# Reshaping a nanobody against Soj

The target is the bacterial sporulation initiation inhibitor protein Soj: MINRKTIAIANQKGGVGKTNITFNLSGALAERKKRILLIDLDQQGNLSSALLNNIYNLDTTIVDILLDDATPVTQVIQKTSFPNIDIIPSNIDLSRIDIHLAAEPDAQYFLVDKLKEIRDSYHYIFIDCPPSLGLATRIGLVAADEVIIPLECHEWAVKGTAYLRGAIAKIRKRANPKLKIMGYLINRFDGRRKLEEIYRDTILESFKGKVFKVHLKNSVKYAETATFKMPITSYLPSSEQAEEYRKLAREILGYG

The starting nanobody is: QVQLVESGGGLVQAGGSLRLSCAASGSISSINIMGWYRQAPGKQRELVAAISHKGKAGYADSVKGRFTISRDNAKNTVYLQMNSLKPGDTAVYYCNLDQFDPEDFEEYWGQGTQVTVSS

In silico complex, binder last:
Amino acid sequence: MINRKTIAIANQKGGVGKTNITFNLSGALAERKKRILLIDLDQQGNLSSALLNNIYNLDTTIVDILLDDATPVTQVIQKTSFPNIDIIPSNIDLSRIDIHLAAEPDAQYFLVDKLKEIRDSYHYIFIDCPPSLGLATRIGLVAADEVIIPLECHEWAVKGTAYLRGAIAKIRKRANPKLKIMGYLINRFDGRRKLEEIYRDTILESFKGKVFKVHLKNSVKYAETATFKMPITSYLPSSEQAEEYRKLAREILGYG
Amino acid sequence: QVQLVESGGGLVQAGGSLRLSCAASGSISSINIMGWYRQAPGKQRELVAAISHKGKAGYADSVKGRFTISRDNAKNTVYLQMNSLKPGDTAVYYCNLDQFDPEDFEEYWGQGTQVTVSS
Repeated sequence: MINRKTIAIANQKGGVGKTNITFNLSGALAERKKRILLIDLDQQGNLSSALLNNIYNLDTTIVDILLDDATPVTQVIQKTSFPNIDIIPSNIDLSRIDIHLAAEPDAQYFLVDKLKEIRDSYHYIFIDCPPSLGLATRIGLVAADEVIIPLECHEWAVKGTAYLRGAIAKIRKRANPKLKIMGYLINRFDGRRKLEEIYRDTILESFKGKVFKVHLKNSVKYAETATFKMPITSYLPSSEQAEEYRKLAREILGYG
Repeated sequence: QVQLVESGGGLVQAGGSLRLSCAASGSISSINIMGWYRQAPGKQRELVAAISHKGKAGYADSVKGRFTISRDNAKNTVYLQMNSLKPGDTAVYYCNLDQFDPEDFEEYWGQGTQVTVSS
């Protein structure tokens, strides 16, 4: 039996590592033979660039299924060089949805409607949301079952989650009643800094069981995965960093 | 709502000491972090020290060994003992309270107190 979930990775704040988390988590789950679809909802296309070559010459992208109801979702799915990982890519063309869908009252449903066509084909669908609360993020959240919210342990990084949590609550009230927060994921943690430990411990106390047990450490090895276009479990399979993502994958598999 | 009132700033000679106090009043969450920030003219506000509701303290590298943060939870008051003061410590010092409400996080700031360290 396939345990199917659509999981959005979202935070209003940029630079919290959403794309790197999406990339490396997909690798860890694929290592365990899970069929993964990645959906890039950021016009910068960073997730797409980590998995495909030359995203500016793509024949089809996410925008084609958002702007054209007649286009089947299968036409925009591309295989990657990694077994069990497919992608619906993005590039700068996604910026067109803000203009073309501005007056469309049902735009928020366009992705979830397309995903119905292929939902049984994948164990997990991950949606890499942009660092904003605009239409792209709303489209991703309406399509998702659960949300992972990356956090950093800094004095103001947590404040930004209030707006995202408010947006999730509004969507849950009407457009997607099943939407819930899977958990908060501590990222880029530096355990040598006492100030970060104070924020981490306070976050854990306040959110209790809603924080993932694994805390992803700050490491240049994660930045290297994007450069070499290899998930950490393939790039450095014996590393502490690869084991961190295997632990995260195990936590997600246990929520099923 | 929360109000923060700082006191204890002033003029001091290099090598001297000052103790800052900040009293918090209002609807204060049981899980919180209080801290001191400073801002010198033309510079960005920077964290100096923070202390959790459980008393765990952390410091910026520039003040380690010279400054001590402490708090009295019964009075909702945070203190900053500043020793071996240098002219580079001259700034407006702001008290901060970060509340950790699981539904909403709130932060509050005092109006600031001037610390001037003469050479």

The site is largely helical. Soj presents a nonpolar surface around Val158, Ile198, Tyr199 and Phe207, alongside acidic Glu197, Asp201 and Glu205 and basic Lys159 and Arg165.

Numbering is sequential, with no antibody scheme: residues up to 119 mentioned here are the nanobody's, and higher numbers are Soj's. All structures and binding effects are computed, not measured.

## Round 1: Ser52Phe and His53Arg

What do bulkier side chains do in CDR2?

Prediction: The variant greatly underperforms the starting design in silico. Originally, Ser52 grazes Ile198 and Thr202 while His53 hydrogen-bonds to Glu205. Afterward, no reliable binding arrangement emerges. Crowding is plausible, but either replacement could be responsible.

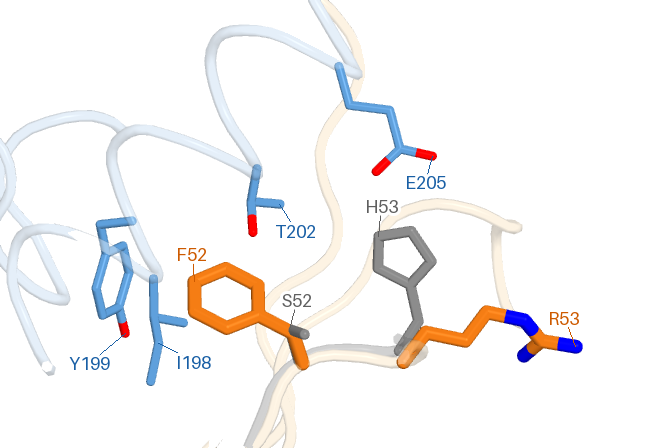
Ser52Phe and His53Arg overlaid on the earlier pose, with old side chains gray, new ones orange, and Soj's Ile198, Thr202 and Glu205 blue. Each close-up shows one of several predicted models, with close polar atoms joined by dashes; a bond that most other predictions lack is treated as absent in the text.

## Round 2: Ile33Gly and Asp104Ile

What if CDR1 gives up an isoleucine and CDR3 acquires one?

Prediction: The calculation strongly disfavors the pair and cannot place the nanobody with confidence. Glycine removes the side chain resting against Ile198, Tyr199 and Thr202. That probably matters more than replacing Asp104, which only brushes Arg165.

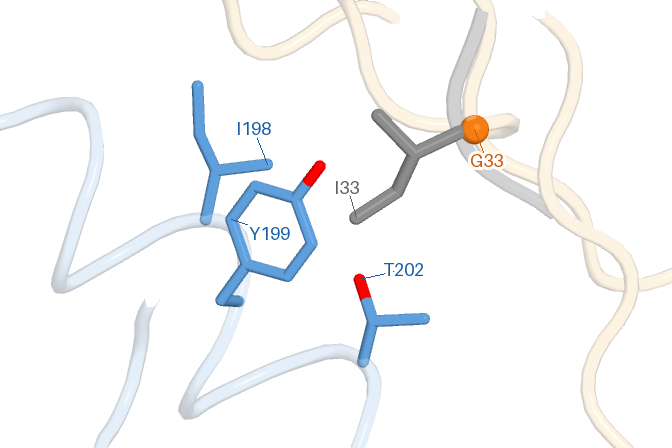
Ile33Gly overlaid on the earlier pose, beside Ile198, Tyr199 and Thr202.

## Round 3: Ile33Leu and Ser52Thr

How do close chemical relatives fare?

Prediction: Binding is expected to diminish sharply, and the pose is uncertain. Leucine shifts the branch point of the side chain facing Ile198, Tyr199 and Thr202, while threonine adds a methyl nearby. This patch may be sensitive to shape.

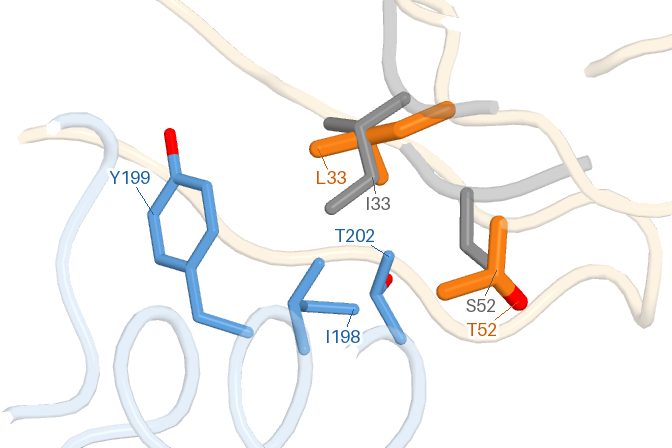
Ile33Leu and Ser52Thr near Ile198, Tyr199 and Thr202.

## Round 4: Ile33Thr and Phe100His

What happens when these hydrophobic positions turn more polar?

Prediction: The change is predicted to be severely damaging, leaving no trustworthy pose. Ile33 and Phe100 originally cover Tyr199 and Thr202, with Phe100 also reaching Ile203. Polar groups may be costly to bury there.

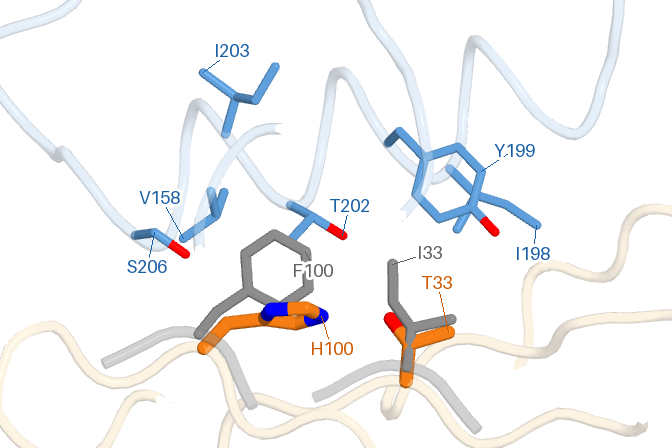
Ile33Thr and Phe100His with Ile198, Tyr199, Thr202 and Ile203.

## Round 5: Glu106Thr and Glu107Asp

How does CDR3 respond to shorter side chains?

Prediction: This variant outperforms the start in silico and becomes the incumbent, the design that subsequent replacements build on. Asp107 keeps the salt bridge to Lys159 and adds contact with Trp156, although Asp98 loses its hydrogen bond to Tyr199. Position 106 makes no lasting contact either way, so the shorter acid at 107 is the likelier contributor.

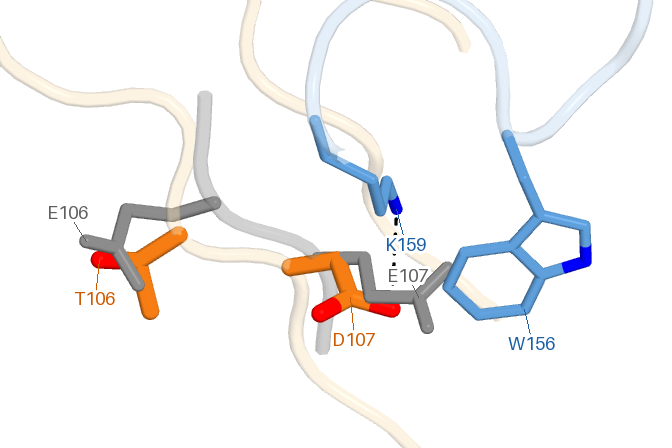
Glu106Thr and Glu107Asp with Trp156 and Lys159.

## Round 6: Tyr59Val, Asp98Met and Phe105Arg

What comes of a smaller residue 59 and a less acidic CDR3?

Prediction: The calculation heavily disfavors this combination. Phe105 lies against Val158, Lys159, Arg165 and Phe207, whereas arginine finds no stable partner, perhaps repelled by the basic residues. Met98 trades a salt bridge with Lys159 for contact with Glu155. Position 59 still skims Leu195.

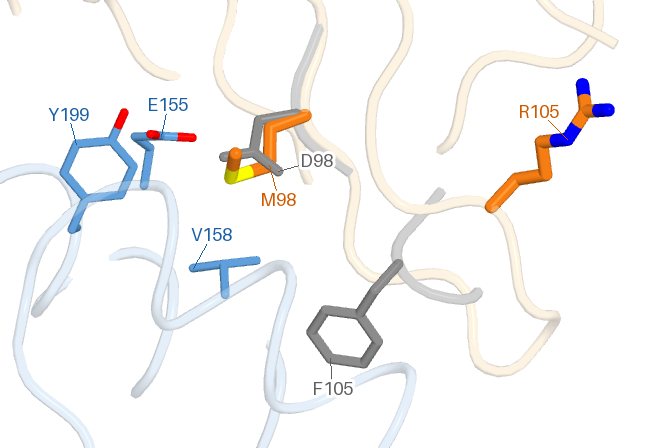
Asp98Met and Phe105Arg near Glu155, Val158 and Tyr199, with the old binder overlaid on the new pose.

## Round 7: Ile33Pro and Tyr59Glu

How do a CDR1 proline and a CDR2 acid compare with the incumbent?

Prediction: They underperform by a wide margin in silico. Pro33 retains contact with Ile198 and Thr202, but neither it nor Phe100 now covers Tyr199. Hydrogen bonds from His53 to Glu205 and from Phe100's backbone to Ser206 also disappear. Glu59, like tyrosine, hardly meets Leu195, so suspicion falls mainly on proline.

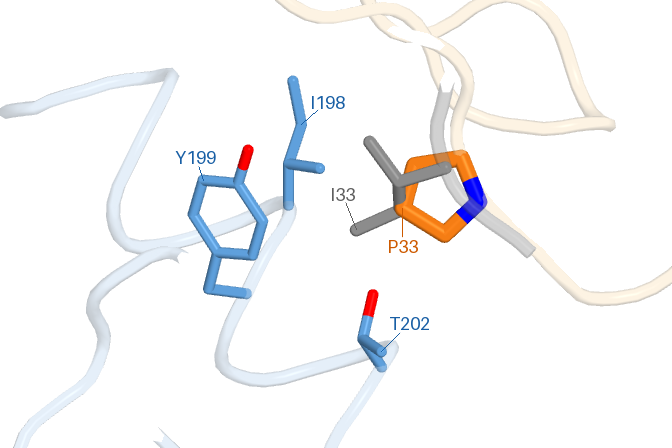
Ile33Pro beside Ile198, Tyr199 and Thr202.

## Round 8: Ile33Leu, Lys56Leu and Asp98Glu

What do two leucines and a longer acid bring?

Prediction: Together they are predicted to diminish binding. Leu33 loses Thr202, and Leu56 still touches Ile198 but forfeits lysine's salt bridges to Glu197 and Asp201. Glu98 exchanges the Lys159 salt bridge for hydrogen bonds to Tyr199 and Trp156's backbone, apparently too little compensation.

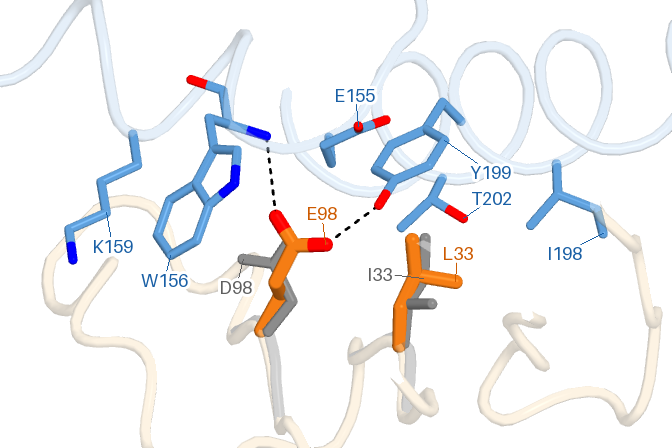
Ile33Leu and Asp98Glu with Trp156, Lys159, Tyr199 and Thr202.

## Round 9: Pro102Gly and Phe105Val

What follows from removing two rings in CDR3?

Prediction: The calculation favors the pair, making this the new incumbent. Where proline only grazes Ser206, the backbone of Gly102 hydrogen-bonds to it, taking over from Phe100. Added flexibility may allow this. The smaller Val105 retains the hydrophobic partners Val158 and Phe207. Elsewhere, Asp98 regains its bond to Tyr199, and Lys159 swaps its Asp107 salt bridge for a hydrogen bond with framework Tyr37.

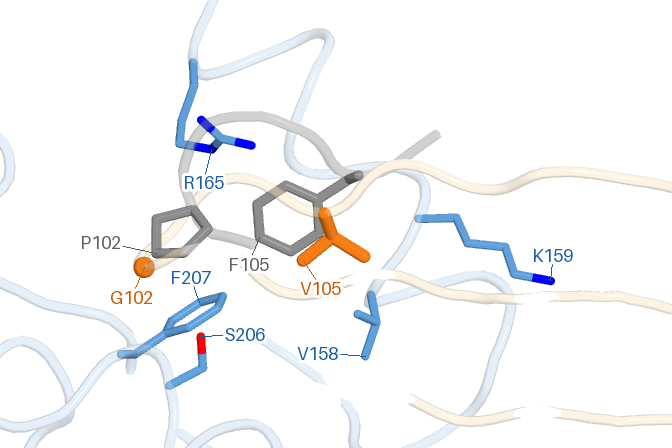
Pro102Gly and Phe105Val near Val158, Ser206 and Phe207.

## Round 10: Lys56Arg, Asp98Ser and Val105Ala

How does a larger base combine with a trimmed CDR3?

Prediction: The trio underperforms in silico. Arg56 preserves the bridges to Glu197 and Asp201 but leaves Ile198 and sits near positively charged Lys194. Ser98 gives up aspartate's bonds to Lys159 and Tyr199, and Ala105 no longer reaches Phe207. Any of these could contribute.

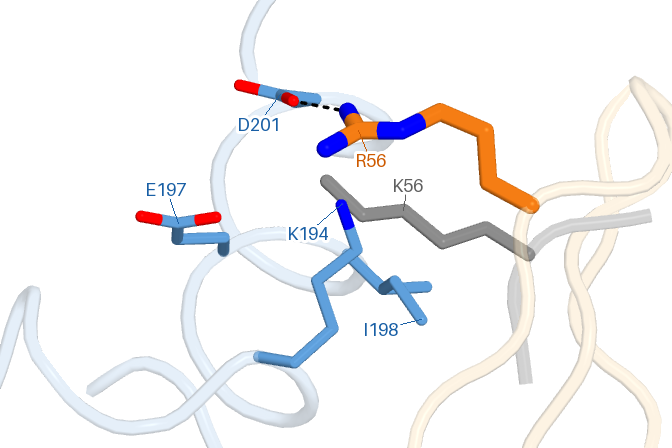
Lys56Arg among Lys194, Glu197, Ile198 and Asp201.

## Round 11: Ile31Pro, Tyr59Ala and Asp98Gln

What does one replacement in each CDR do?

Prediction: The set is predicted to boost binding and becomes the incumbent. Pro31 adds Thr202 to isoleucine's contacts with Glu205 and Ser206, possibly by settling the loop against the helix. Neutral Gln98 leaves Lys159 and Tyr199 to hydrogen-bond with Glu155's backbone, while Asp107 recovers its Lys159 bridge and Val105 loses Phe207. Position 59 remains peripheral. No single replacement can claim the gain.

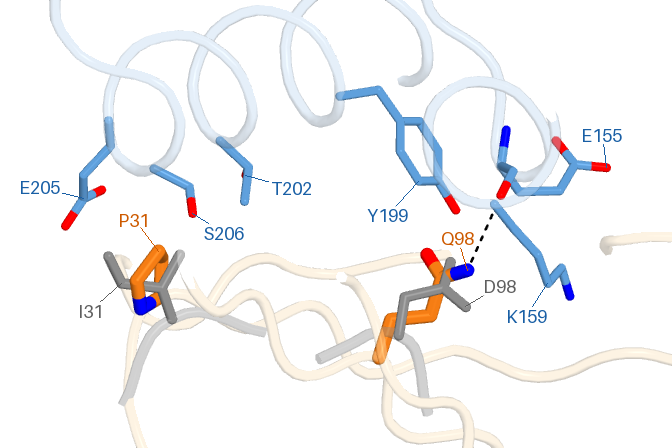
Ile31Pro and Asp98Gln with Glu155, Thr202, Glu205 and Ser206.

## Round 12: Ala57Pro and Ala59Gly

Does backbone flexibility matter in this stretch of CDR2?

Prediction: The pair is predicted to be tolerated, with essentially no change, so the incumbent stays. Before and after, residue 57 only brushes Lys194 and Ile198, and residue 59 Leu195. Such light contact may explain the indifference.

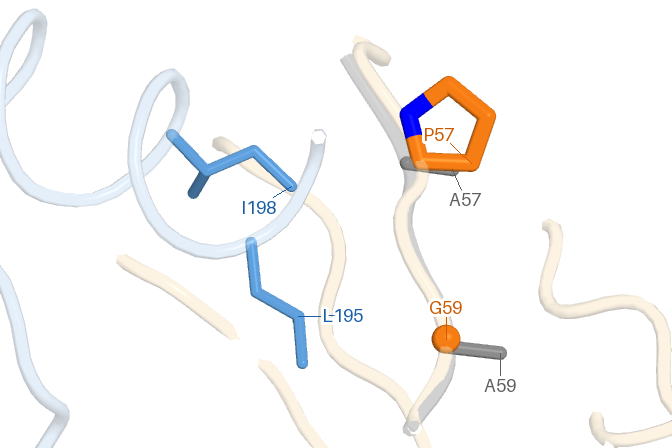
Ala57Pro and Ala59Gly near Leu195 and Ile198.

## Round 13: Ser52Asp and Gly102Pro

What if CDR2 takes on an acid while proline returns to CDR3?

Prediction: This variant is disfavored by the calculation. Unlike serine, Asp52 puts negative charge near Asp201, and Pro102 loses glycine's backbone hydrogen bond to Ser206. His53 also parts from Glu205, and Pro31 from Thr202 and Ser206, suggesting that the disturbance spreads.

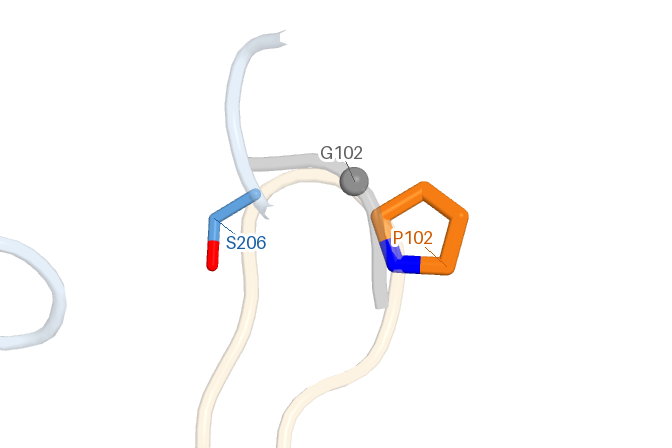
Gly102Pro beside Ser206.

## Round 14: Ser52Thr and Gly58Lys

How do two small CDR2 positions respond to growth?

Prediction: Computed binding falls steeply, and no dependable complex emerges. In the incumbent, Ser52 lightly touches Ile198 and Thr202, and Gly58 skirts Lys194, Leu195 and Ile198. Lysine might crowd these neighbors or repel Lys194, though threonine, also present in round 3, is suspect too.

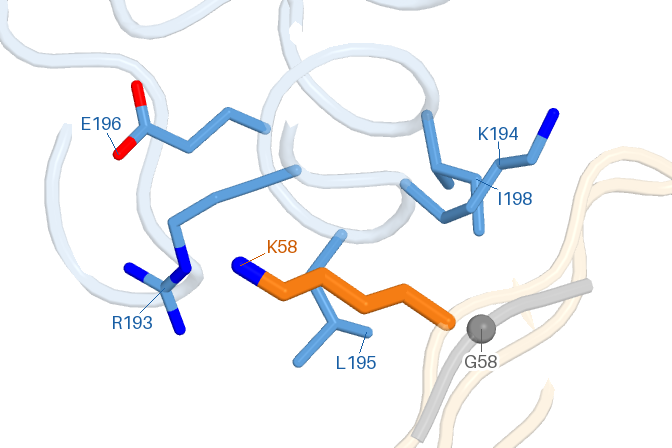
Gly58Lys overlaid on the earlier pose, near Lys194, Leu195 and Ile198.

## Round 15: Phe100Leu and Glu103Gln

What happens without this aromatic ring and negative charge?

Prediction: The replacements are predicted to be damaging. Leu100 touches Thr202 but lacks phenylalanine's reach to Val158 and Ser206. Gln103 still engages Arg165 and Phe207, yet loses glutamate's salt bridge to Lys210 and hydrogen bond to Tyr184. Both size and charge may matter.

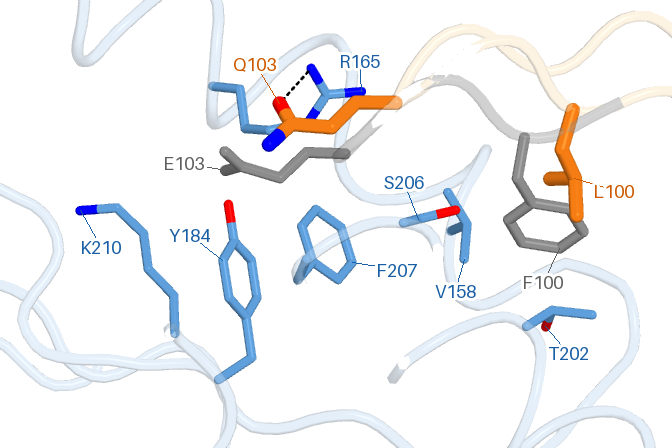
Phe100Leu and Glu103Gln with Val158, Arg165, Tyr184, Thr202 and Lys210.

## The resulting design

The round 11 design is the overall best and far outperforms the start in silico. It carries Ile31Pro, Tyr59Ala, Asp98Gln, Pro102Gly, Phe105Val, Glu106Thr and Glu107Asp.

Its sequence is: QVQLVESGGGLVQAGGSLRLSCAASGSISSPNIMGWYRQAPGKQRELVAAISHKGKAGAADSVKGRFTISRDNAKNTVYLQMNSLKPGDTAVYYCNLQQFDGEDVTDYWGQGTQVTVSS

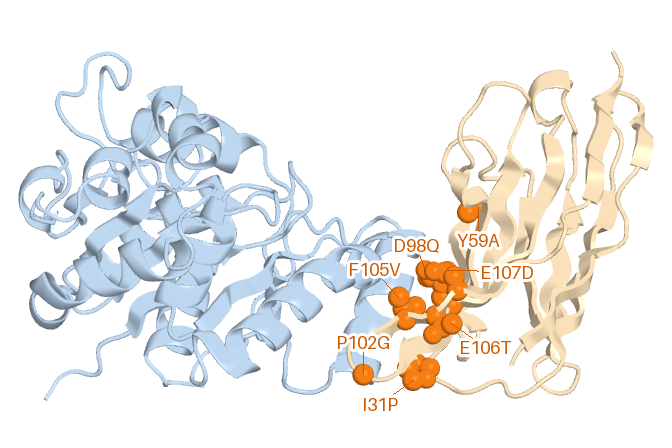
The final complex, with Soj pale blue, the nanobody pale orange and side chains that differ from the start as orange spheres.

## What Soj wants from a binder

The predictions favor a hydrophobic center: Ile33 against Ile198, Tyr199 and Thr202, Pro31 nearby, and aromatic Phe100 with nonpolar Val105 on Val158. Framework Tyr37 and Leu47 extend the contact to Glu155.

Around that center they favor complementary charges. Lys54 and Lys56 face acidic Glu205, Glu197 and Asp201, while Glu103, Asp104 and Asp107 meet Lys210, Arg165 and Lys159, respectively. His53, Gln98 and the backbone of Gly102 supply hydrogen bonds.

Because replacements come in groups, lessons about single positions remain inferences. Still, the calculations argue against replacing Ile33, enlarging Ser52, shrinking Phe100, neutralizing Lys56 or Glu103, and putting a positive charge at 105. Positions 57 and 59 appear more forgiving, at least of small, uncharged residues.